# A minibinder against a Bacteroidales acylphosphatase

An arginine marks this site on a Bacteroidales acylphosphatase, standing near the start of a helix, just past a loop with exposed backbone amides. A 77-residue helical minibinder covers this loop and the neighbouring helical surface.

Target sequence: MEKRFQIYISGNVQRVGFRHQAFQQAKLSGIRGKAMYIDRGLLIEAEGDPEQLNFFVDWCRSGPDGCSIESFEVREMPPFHYTGFEIIHGVISSDSPVDSMIRS

Starting binder: QPPPNFSRIMRKLRREGPKAVISPEERRFLRRFLRGYKRQVAAEAGRGSSFLTEDDRADFAAFLRFMVEALQALEQQ

Computed backbone of the complex, before any changes:
Amino acid sequence: MEKRFQIYISGNVQRVGFRHQAFQQAKLSGIRGKAMYIDRGLLIEAEGDPEQLNFFVDWCRSGPDGCSIESFEVREMPPFHYTGFEIIHGVISSDSPVDSMIRS
Amino acid sequence: QPPPNFSRIMRKLRREGPKAVISPEERRFLRRFLRGYKRQVAAEAGRGSSFLTEDDRADFAAFLRFMVEALQALEQQ
Repeated sequence: MEKRFQIYISGNVQRVGFRHQAFQQAKLSGIRGKAMYIDRGLLIEAEGDPEQLNFFVDWCRSGPDGCSIESFEVREMPPFHYTGFEIIHGVISSDSPVDSMIRS
Repeated sequence: QPPPNFSRIMRKLRREGPKAVISPEERRFLRRFLRGYKRQVAAEAGRGSSFLTEDDRADFAAFLRFMVEALQALEQQ
């Protein structure tokens, strides 16, 4: 049964190619979801096979060369049924009601 | 056994330079990764510069730098 993880990462994780490397890493692993920057970090949703998800999460803990990770949180969620992996451009405000609902 | 991962391979290349040993499996992974890069570059170009924020452009520029480094390393192996 496929799983979905919400992965919240804080630190110096913007402007280092994180979303684009996550996209490529996910595509090669059959992982679907999205990657977006938030005010103080990065949110990645990843959905797929549990074994591949664990490897993907392990990659996220290291991140691209040049980033520094201050906090790393993973929350298991019910499947959403993503069909691909998408980069969400821009930075989503942490004060957004949508952000608050995603984090809960 | 964990699959190859772009960040780990690039850290090895930066640390060890030309002496780095890149396995056949790691080499295949990098080639697949770089094929994806070409598609990503084309997609970003199709969006135009007014679509992307400064943060988006900086993020993509950092990604391109890593891709150029990977290509150079593969040519030297």

The arginine is target R19, and the loop runs from Q14 to G17. Nothing here is measured in a lab: every structure and outcome comes from computational prediction. Mutations are all in the binder, and each mutant is built on and compared with the parent, the best design up to that point.

1. R14->K with D59->Q is predicted to be severely damaging. In the parent, binder R14 on helix 1 forms a salt bridge with target D65. Binder D59 on helix 3 pairs with target R19 and hydrogen-bonds to H20, Y37 and the backbone of G17 and F18. The mutant has no reliable pose. Lysine keeps its charge, so the longer, neutral glutamine is the likelier cause.

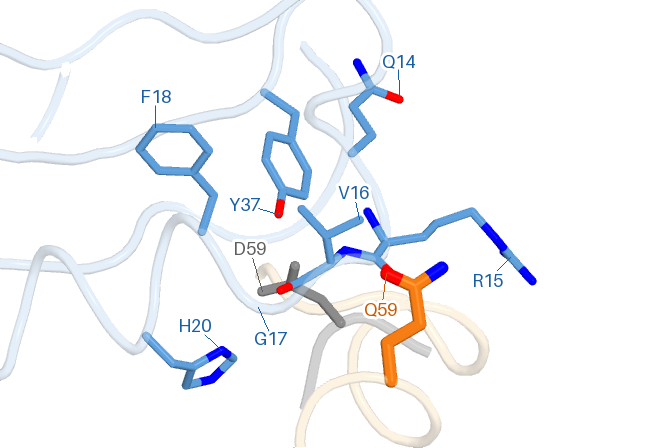
D59->Q on the parent's pose near target G17, F18, H20 and Y37, with the old side chain gray, the new one orange and target residues blue. The close-ups each come from a single predicted structure, whose polar contacts are dashed; the text goes by what most predictions agree on, which may be fewer bonds.

2. P2->Y, P3->L and E54->Q together are expected to reduce affinity. Both prolines, in the binder's N-terminal loop, rest against target F55, while binder E54 on helix 3 only grazes target R15. The new placement is uncertain. Prolines stiffen a chain and stack well on aromatic rings, so replacing them may loosen this end.

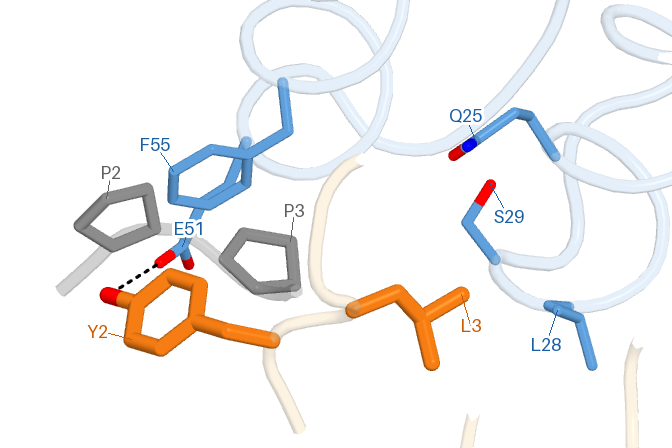
P2->Y and P3->L near target L28, E51 and F55.

3. Combining N5->L, R47->K and D56->E is expected to reduce affinity sharply. Binder N5 lies against target W59, and R47 on helix 2 hydrogen-bonds to target H89. Binder D56 on helix 3 bridges to target R19 and touches H89 and the G90 backbone. Glutamate keeps the charge but may reach too far, though no dependable pose is available to check this.

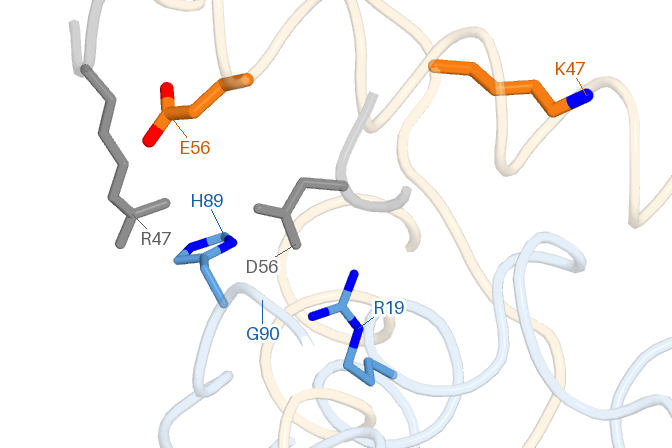
D56->E and R47->K on the parent's pose, with target R19, H89 and G90.

4. G36->Y plus D56->S is predicted to be highly damaging. Binder G36 lets helix 2 come close enough for its backbone to hydrogen-bond to target Q24. A tyrosine could crowd that approach, and serine at 56 cannot form the salt bridge to target R19. Either might explain why the model cannot settle on a complex.

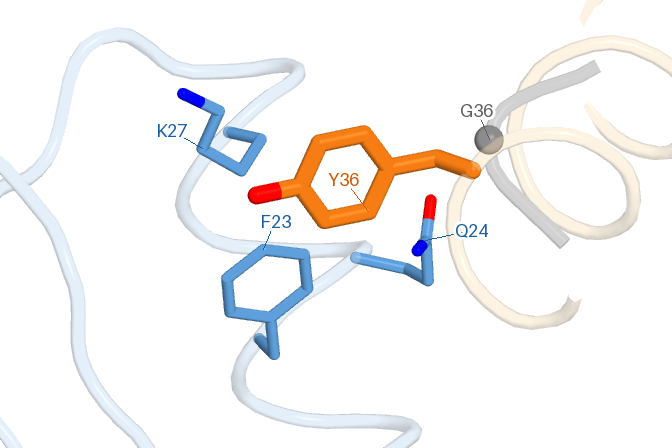
G36->Y on the parent's pose, beside target F23, Q24 and K27.

5. A large drop in affinity is expected from R32->E with D59->T. Binder R32 on helix 2 leans on target L28, a contact that glutamate has less length to make. Threonine at 59 is branched and neutral, a poor match for target R19 and the loop amides. The mutant's own contacts remain unresolved.

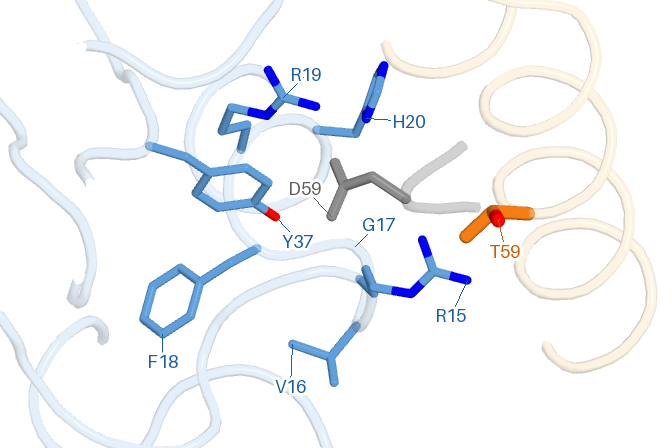
D59->T on the parent's pose, near target G17, F18, R19 and H20.

6. F29->L with F60->M is predicted to be damaging. Binder F29 on helix 2 sits against target L28, and F60 on helix 3 against target H20. Both replacements are hydrophobic, yet the binder is no longer placed with confidence. The flat rings may provide packing that aliphatic chains do not.

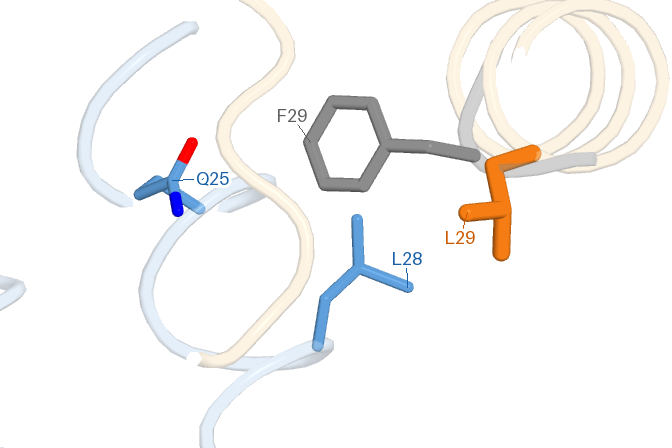
F29->L beside target Q25 and L28.

7. Q40->Y, D55->Y and A62->V are jointly expected to reduce affinity greatly. Binder Q40 on helix 2 fits against target H20, F23 and Q24, hydrogen-bonding to the last. On helix 3, D55 pairs with target R15 and A62 touches target V16. No clear pose emerges, possibly because tyrosines crowd the first site and remove the charge at the second.

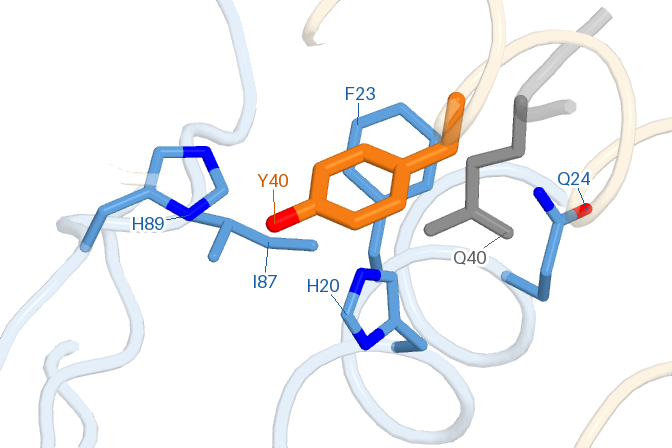
Q40->Y on the parent's pose, among target H20, F23, Q24 and H89.

8. The pair R11->T and D59->N is predicted to be very damaging. Binder R11 on helix 1 forms a salt bridge with target D65, which threonine cannot replace. Asparagine at 59 keeps the shape of aspartate but not its charge. With two ion pairs removed and no trustworthy pose, the loss cannot be assigned to either.

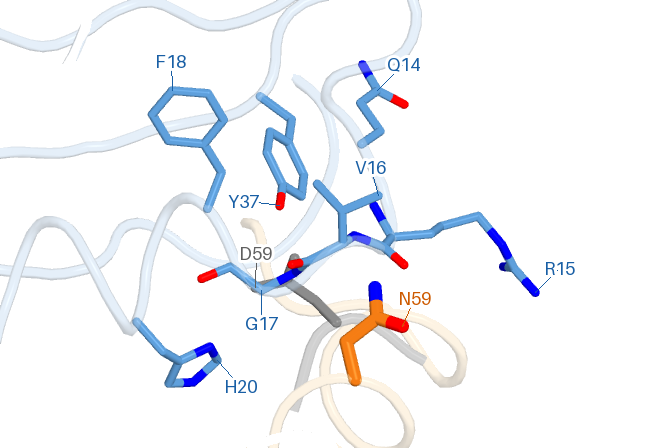
D59->N on the parent's pose, with target R15, G17, F18 and H20.

9. Affinity is expected to fall steeply with Y37->R and D56->P. Binder Y37 on helix 2 only brushes target Q24. Proline at 56 removes a partner of target R19 and may distort the start of helix 3. The model finds no convincing arrangement of the two chains.

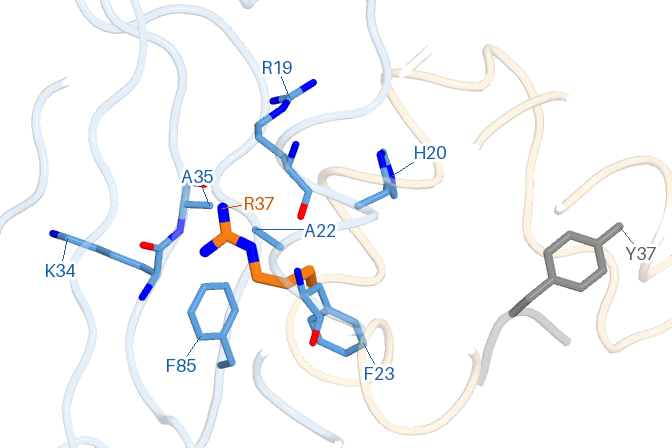
Binder Y37->R on the parent's pose, near target R19, H20 and F23.

10. S7->T with R47->A is predicted to be strongly advantageous. On helix 1, T7 keeps serine's hydrogen bonds to target W59 and the G63 backbone but drops the one to Q21. Binder A47 gives up arginine's hold on target H89 and makes no lasting contact. These losses do not explain the gain, and neither mutation is tested alone. The mutant becomes the parent, with binder D59 now hydrogen-bonding to the backbone of target R15, V16 and G17.

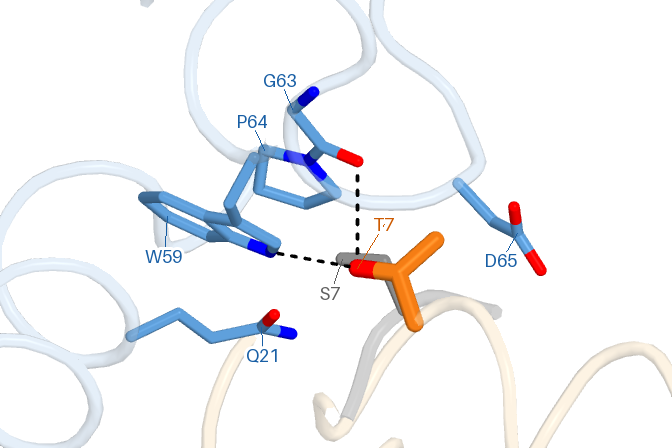
S7->T beside target Q21, W59 and G63.

11. F6->V, Q40->R and F66->L together are predicted to be severely damaging. Binder F6 on helix 1 covers target Q21, and F66 on helix 3 covers target P64 and D65. Binder Q40 now hydrogen-bonds to the target H20 backbone as well as to Q24. Smaller hydrophobes may leave gaps and arginine may not fit the glutamine's place, but the pose is too uncertain to tell.

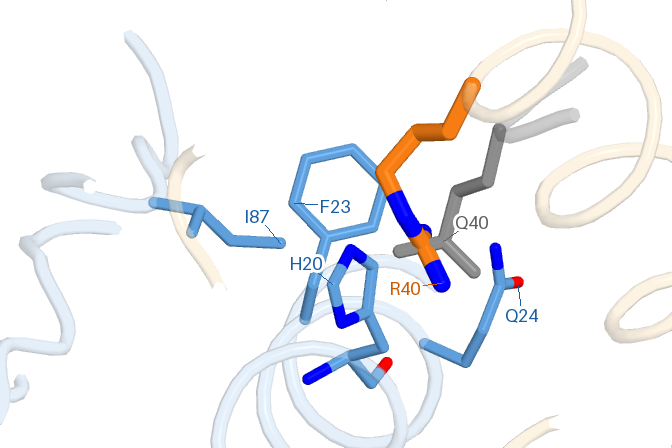
Q40->R on the parent's pose, with target H20, F23, Q24 and I87.

12. R14->Q with D55->W is expected to reduce affinity substantially. Binder Q14 lets go of target D65. Binder W55 trades the salt bridge with target R15 for packing on Q14, R15 and V91 and a hydrogen bond to Q14. The binder shifts, losing contacts from its F6 to target Q21, its T7 to the target G63 backbone and its R32 to target L28. The tryptophan's new contacts apparently do not make up for these losses.

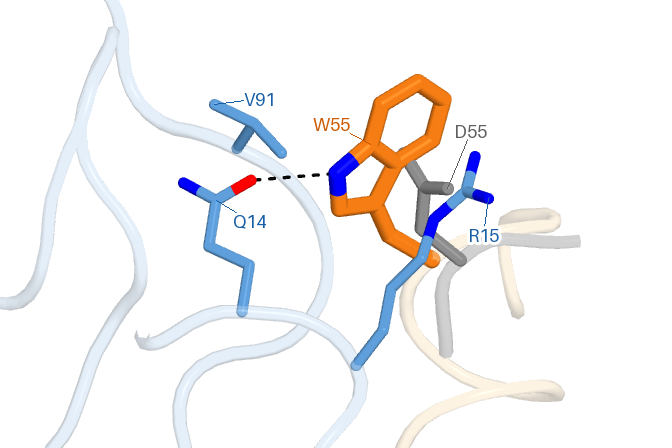
D55->W against target Q14, R15 and V91.

13. For F6->L with T7->Y, the prediction is heavily damaging. Binder F6 packs against target Q21, and the small hydroxyl side chain of T7 links target W59 and the G63 backbone. Serine and threonine both make those links, whereas tyrosine would probably hold its hydroxyl too far out. The mutant cannot be positioned reliably, and leucine may share the blame.

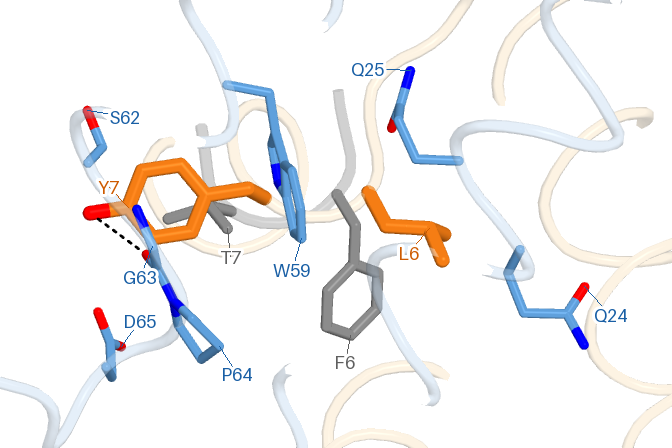
F6->L and T7->Y near target Q25, W59 and G63.

14. P3->S plus D55->S is expected to reduce affinity by a wide margin. Binder P3 touches target F55 and binder D55 pairs with target R15, at opposite ends of the interface. Serine offers neither a ring nor a charge, so both ends may loosen. No well-defined complex results.

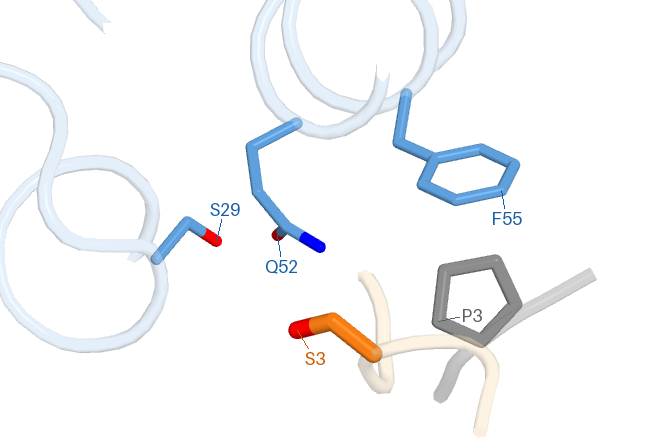
P3->S on the parent's pose, near target S29, Q52 and F55.

15. F33->M and D59->N are together predicted to be highly damaging. Binder F33 on helix 2 spreads across target Q21, Q24, Q25 and L28, a surface that flexible methionine may cover less well. Asparagine at 59 again removes the charge facing target R19, and again the pose is unresolved. Its recurrence with a different partner points to D59 without isolating it.

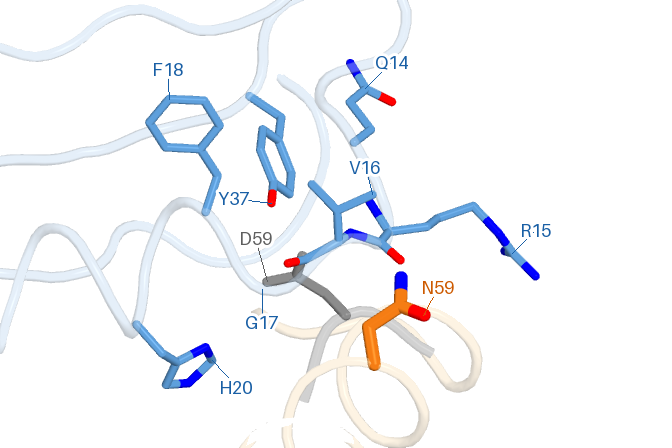
D59->N on the parent's pose, beside target R15, V16, G17 and Y37.

16. The set F29->I, D59->S and A62->V is expected to reduce affinity markedly. Binder F29 contacts target L28, and A62 contacts target V16. Both of their replacements are beta-branched, which helices tend to disfavor. Serine at 59 is probably too short to reach both the target loop backbone and Y37, and it lacks the charge for R19. The docking is indeterminate.

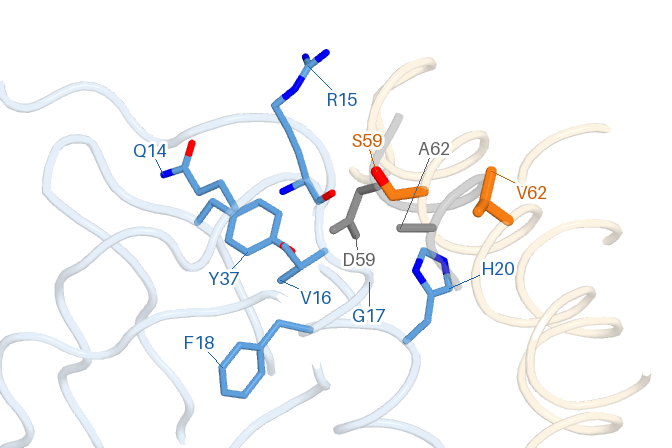
D59->S and A62->V on the parent's pose, near target R15, V16 and G17.

17. R11->Y, Q40->H and D59->I in combination are predicted to be severely damaging. They remove the binder's salt bridges from R11 to target D65 and from D59 to target R19, and alter the hydrogen-bonding group next to target H20 and Q24. Isoleucine cannot accept hydrogen bonds from the loop amides, which may be especially costly. No credible pose is found.

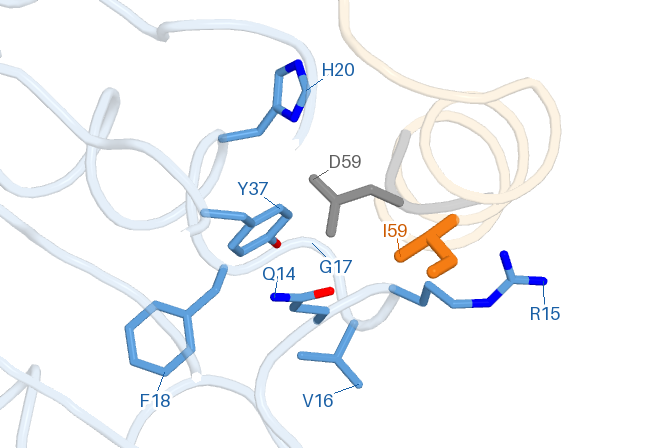
D59->I on the parent's pose, with target R15, V16, G17 and Y37.

18. R14->N, A62->Y and F63->N together are expected to enhance affinity greatly. Binder N14 leaves target D65, but binder R11 keeps its salt bridge there and adds packing. On helix 3, Y62 retains alanine's contact with target V16 and gains a hydrogen bond to the D65 backbone. Where binder F63 lay against target H20 and Q21, N63 hydrogen-bonds to Q21 and the G17 backbone. Elsewhere, binder Y37 gains packing on target Q24 as Q40 loses it, D55 gains packing on target Y37, and binder E44 and L52 release target H89. Better pairing with the target's polar groups may explain the gain, though no mutation is isolated. All three are kept.

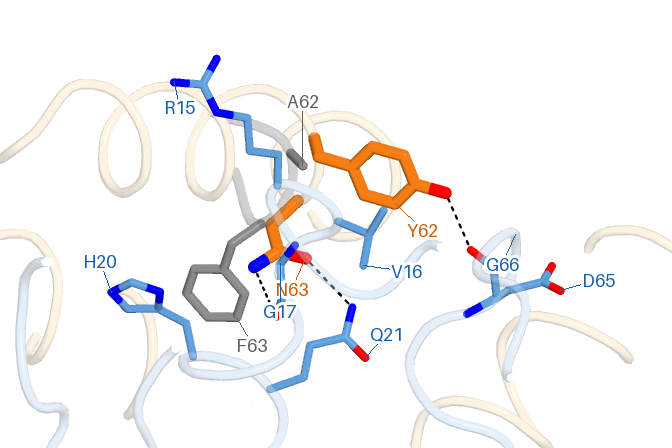
A62->Y and F63->N among target V16, G17, Q21 and D65.

The best design overall is mutant 18, which carries S7->T, R14->N, R47->A, A62->Y and F63->N. Its interface is modelled with confidence, and its predicted binding is far better than that of the starting binder.

Final binder: QPPPNFTRIMRKLNREGPKAVISPEERRFLRRFLRGYKRQVAAEAGAGSSFLTEDDRADFAYNLRFMVEALQALEQQ

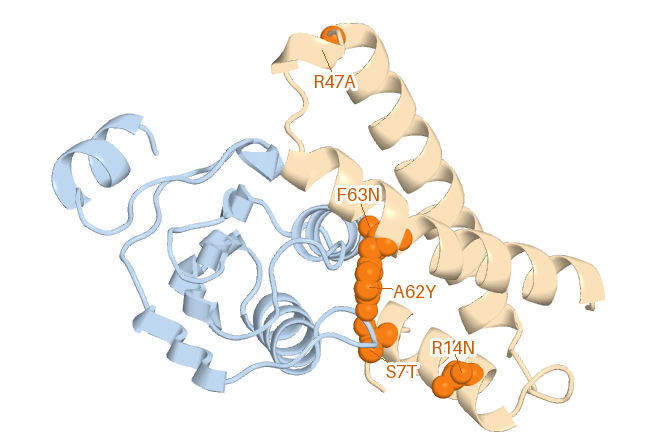
The final complex, with the target pale blue, the binder pale orange and side chains that differ from the start as orange spheres.

## What the target wants

The predictions favor aspartates at binder 55, 56 and 59, facing target R15, R19 and the loop backbone. Every mutant that changes one of them is predicted to be much worse, although each carries other mutations too. Nearby, the best model has polar groups that reach target backbone, supplied by binder Y62 and N63.

On helix 1, the models favor a small hydroxyl side chain at 7 for target W59 and G63, and an arginine at 11 for target D65. Arginines at binder 14 and 47 appear dispensable. On helix 2, they favor glycine at 36 and glutamine at 40, close against target Q24. Binder prolines 2 and 3 and phenylalanines 6, 29, 33, 60 and 66 supply the packing, with the evidence again coming from combined mutations.

The predictions argue against neutralizing or lengthening the three aspartates, adding bulk at 7, 36 or 40, and replacing those five phenylalanines with aliphatic side chains.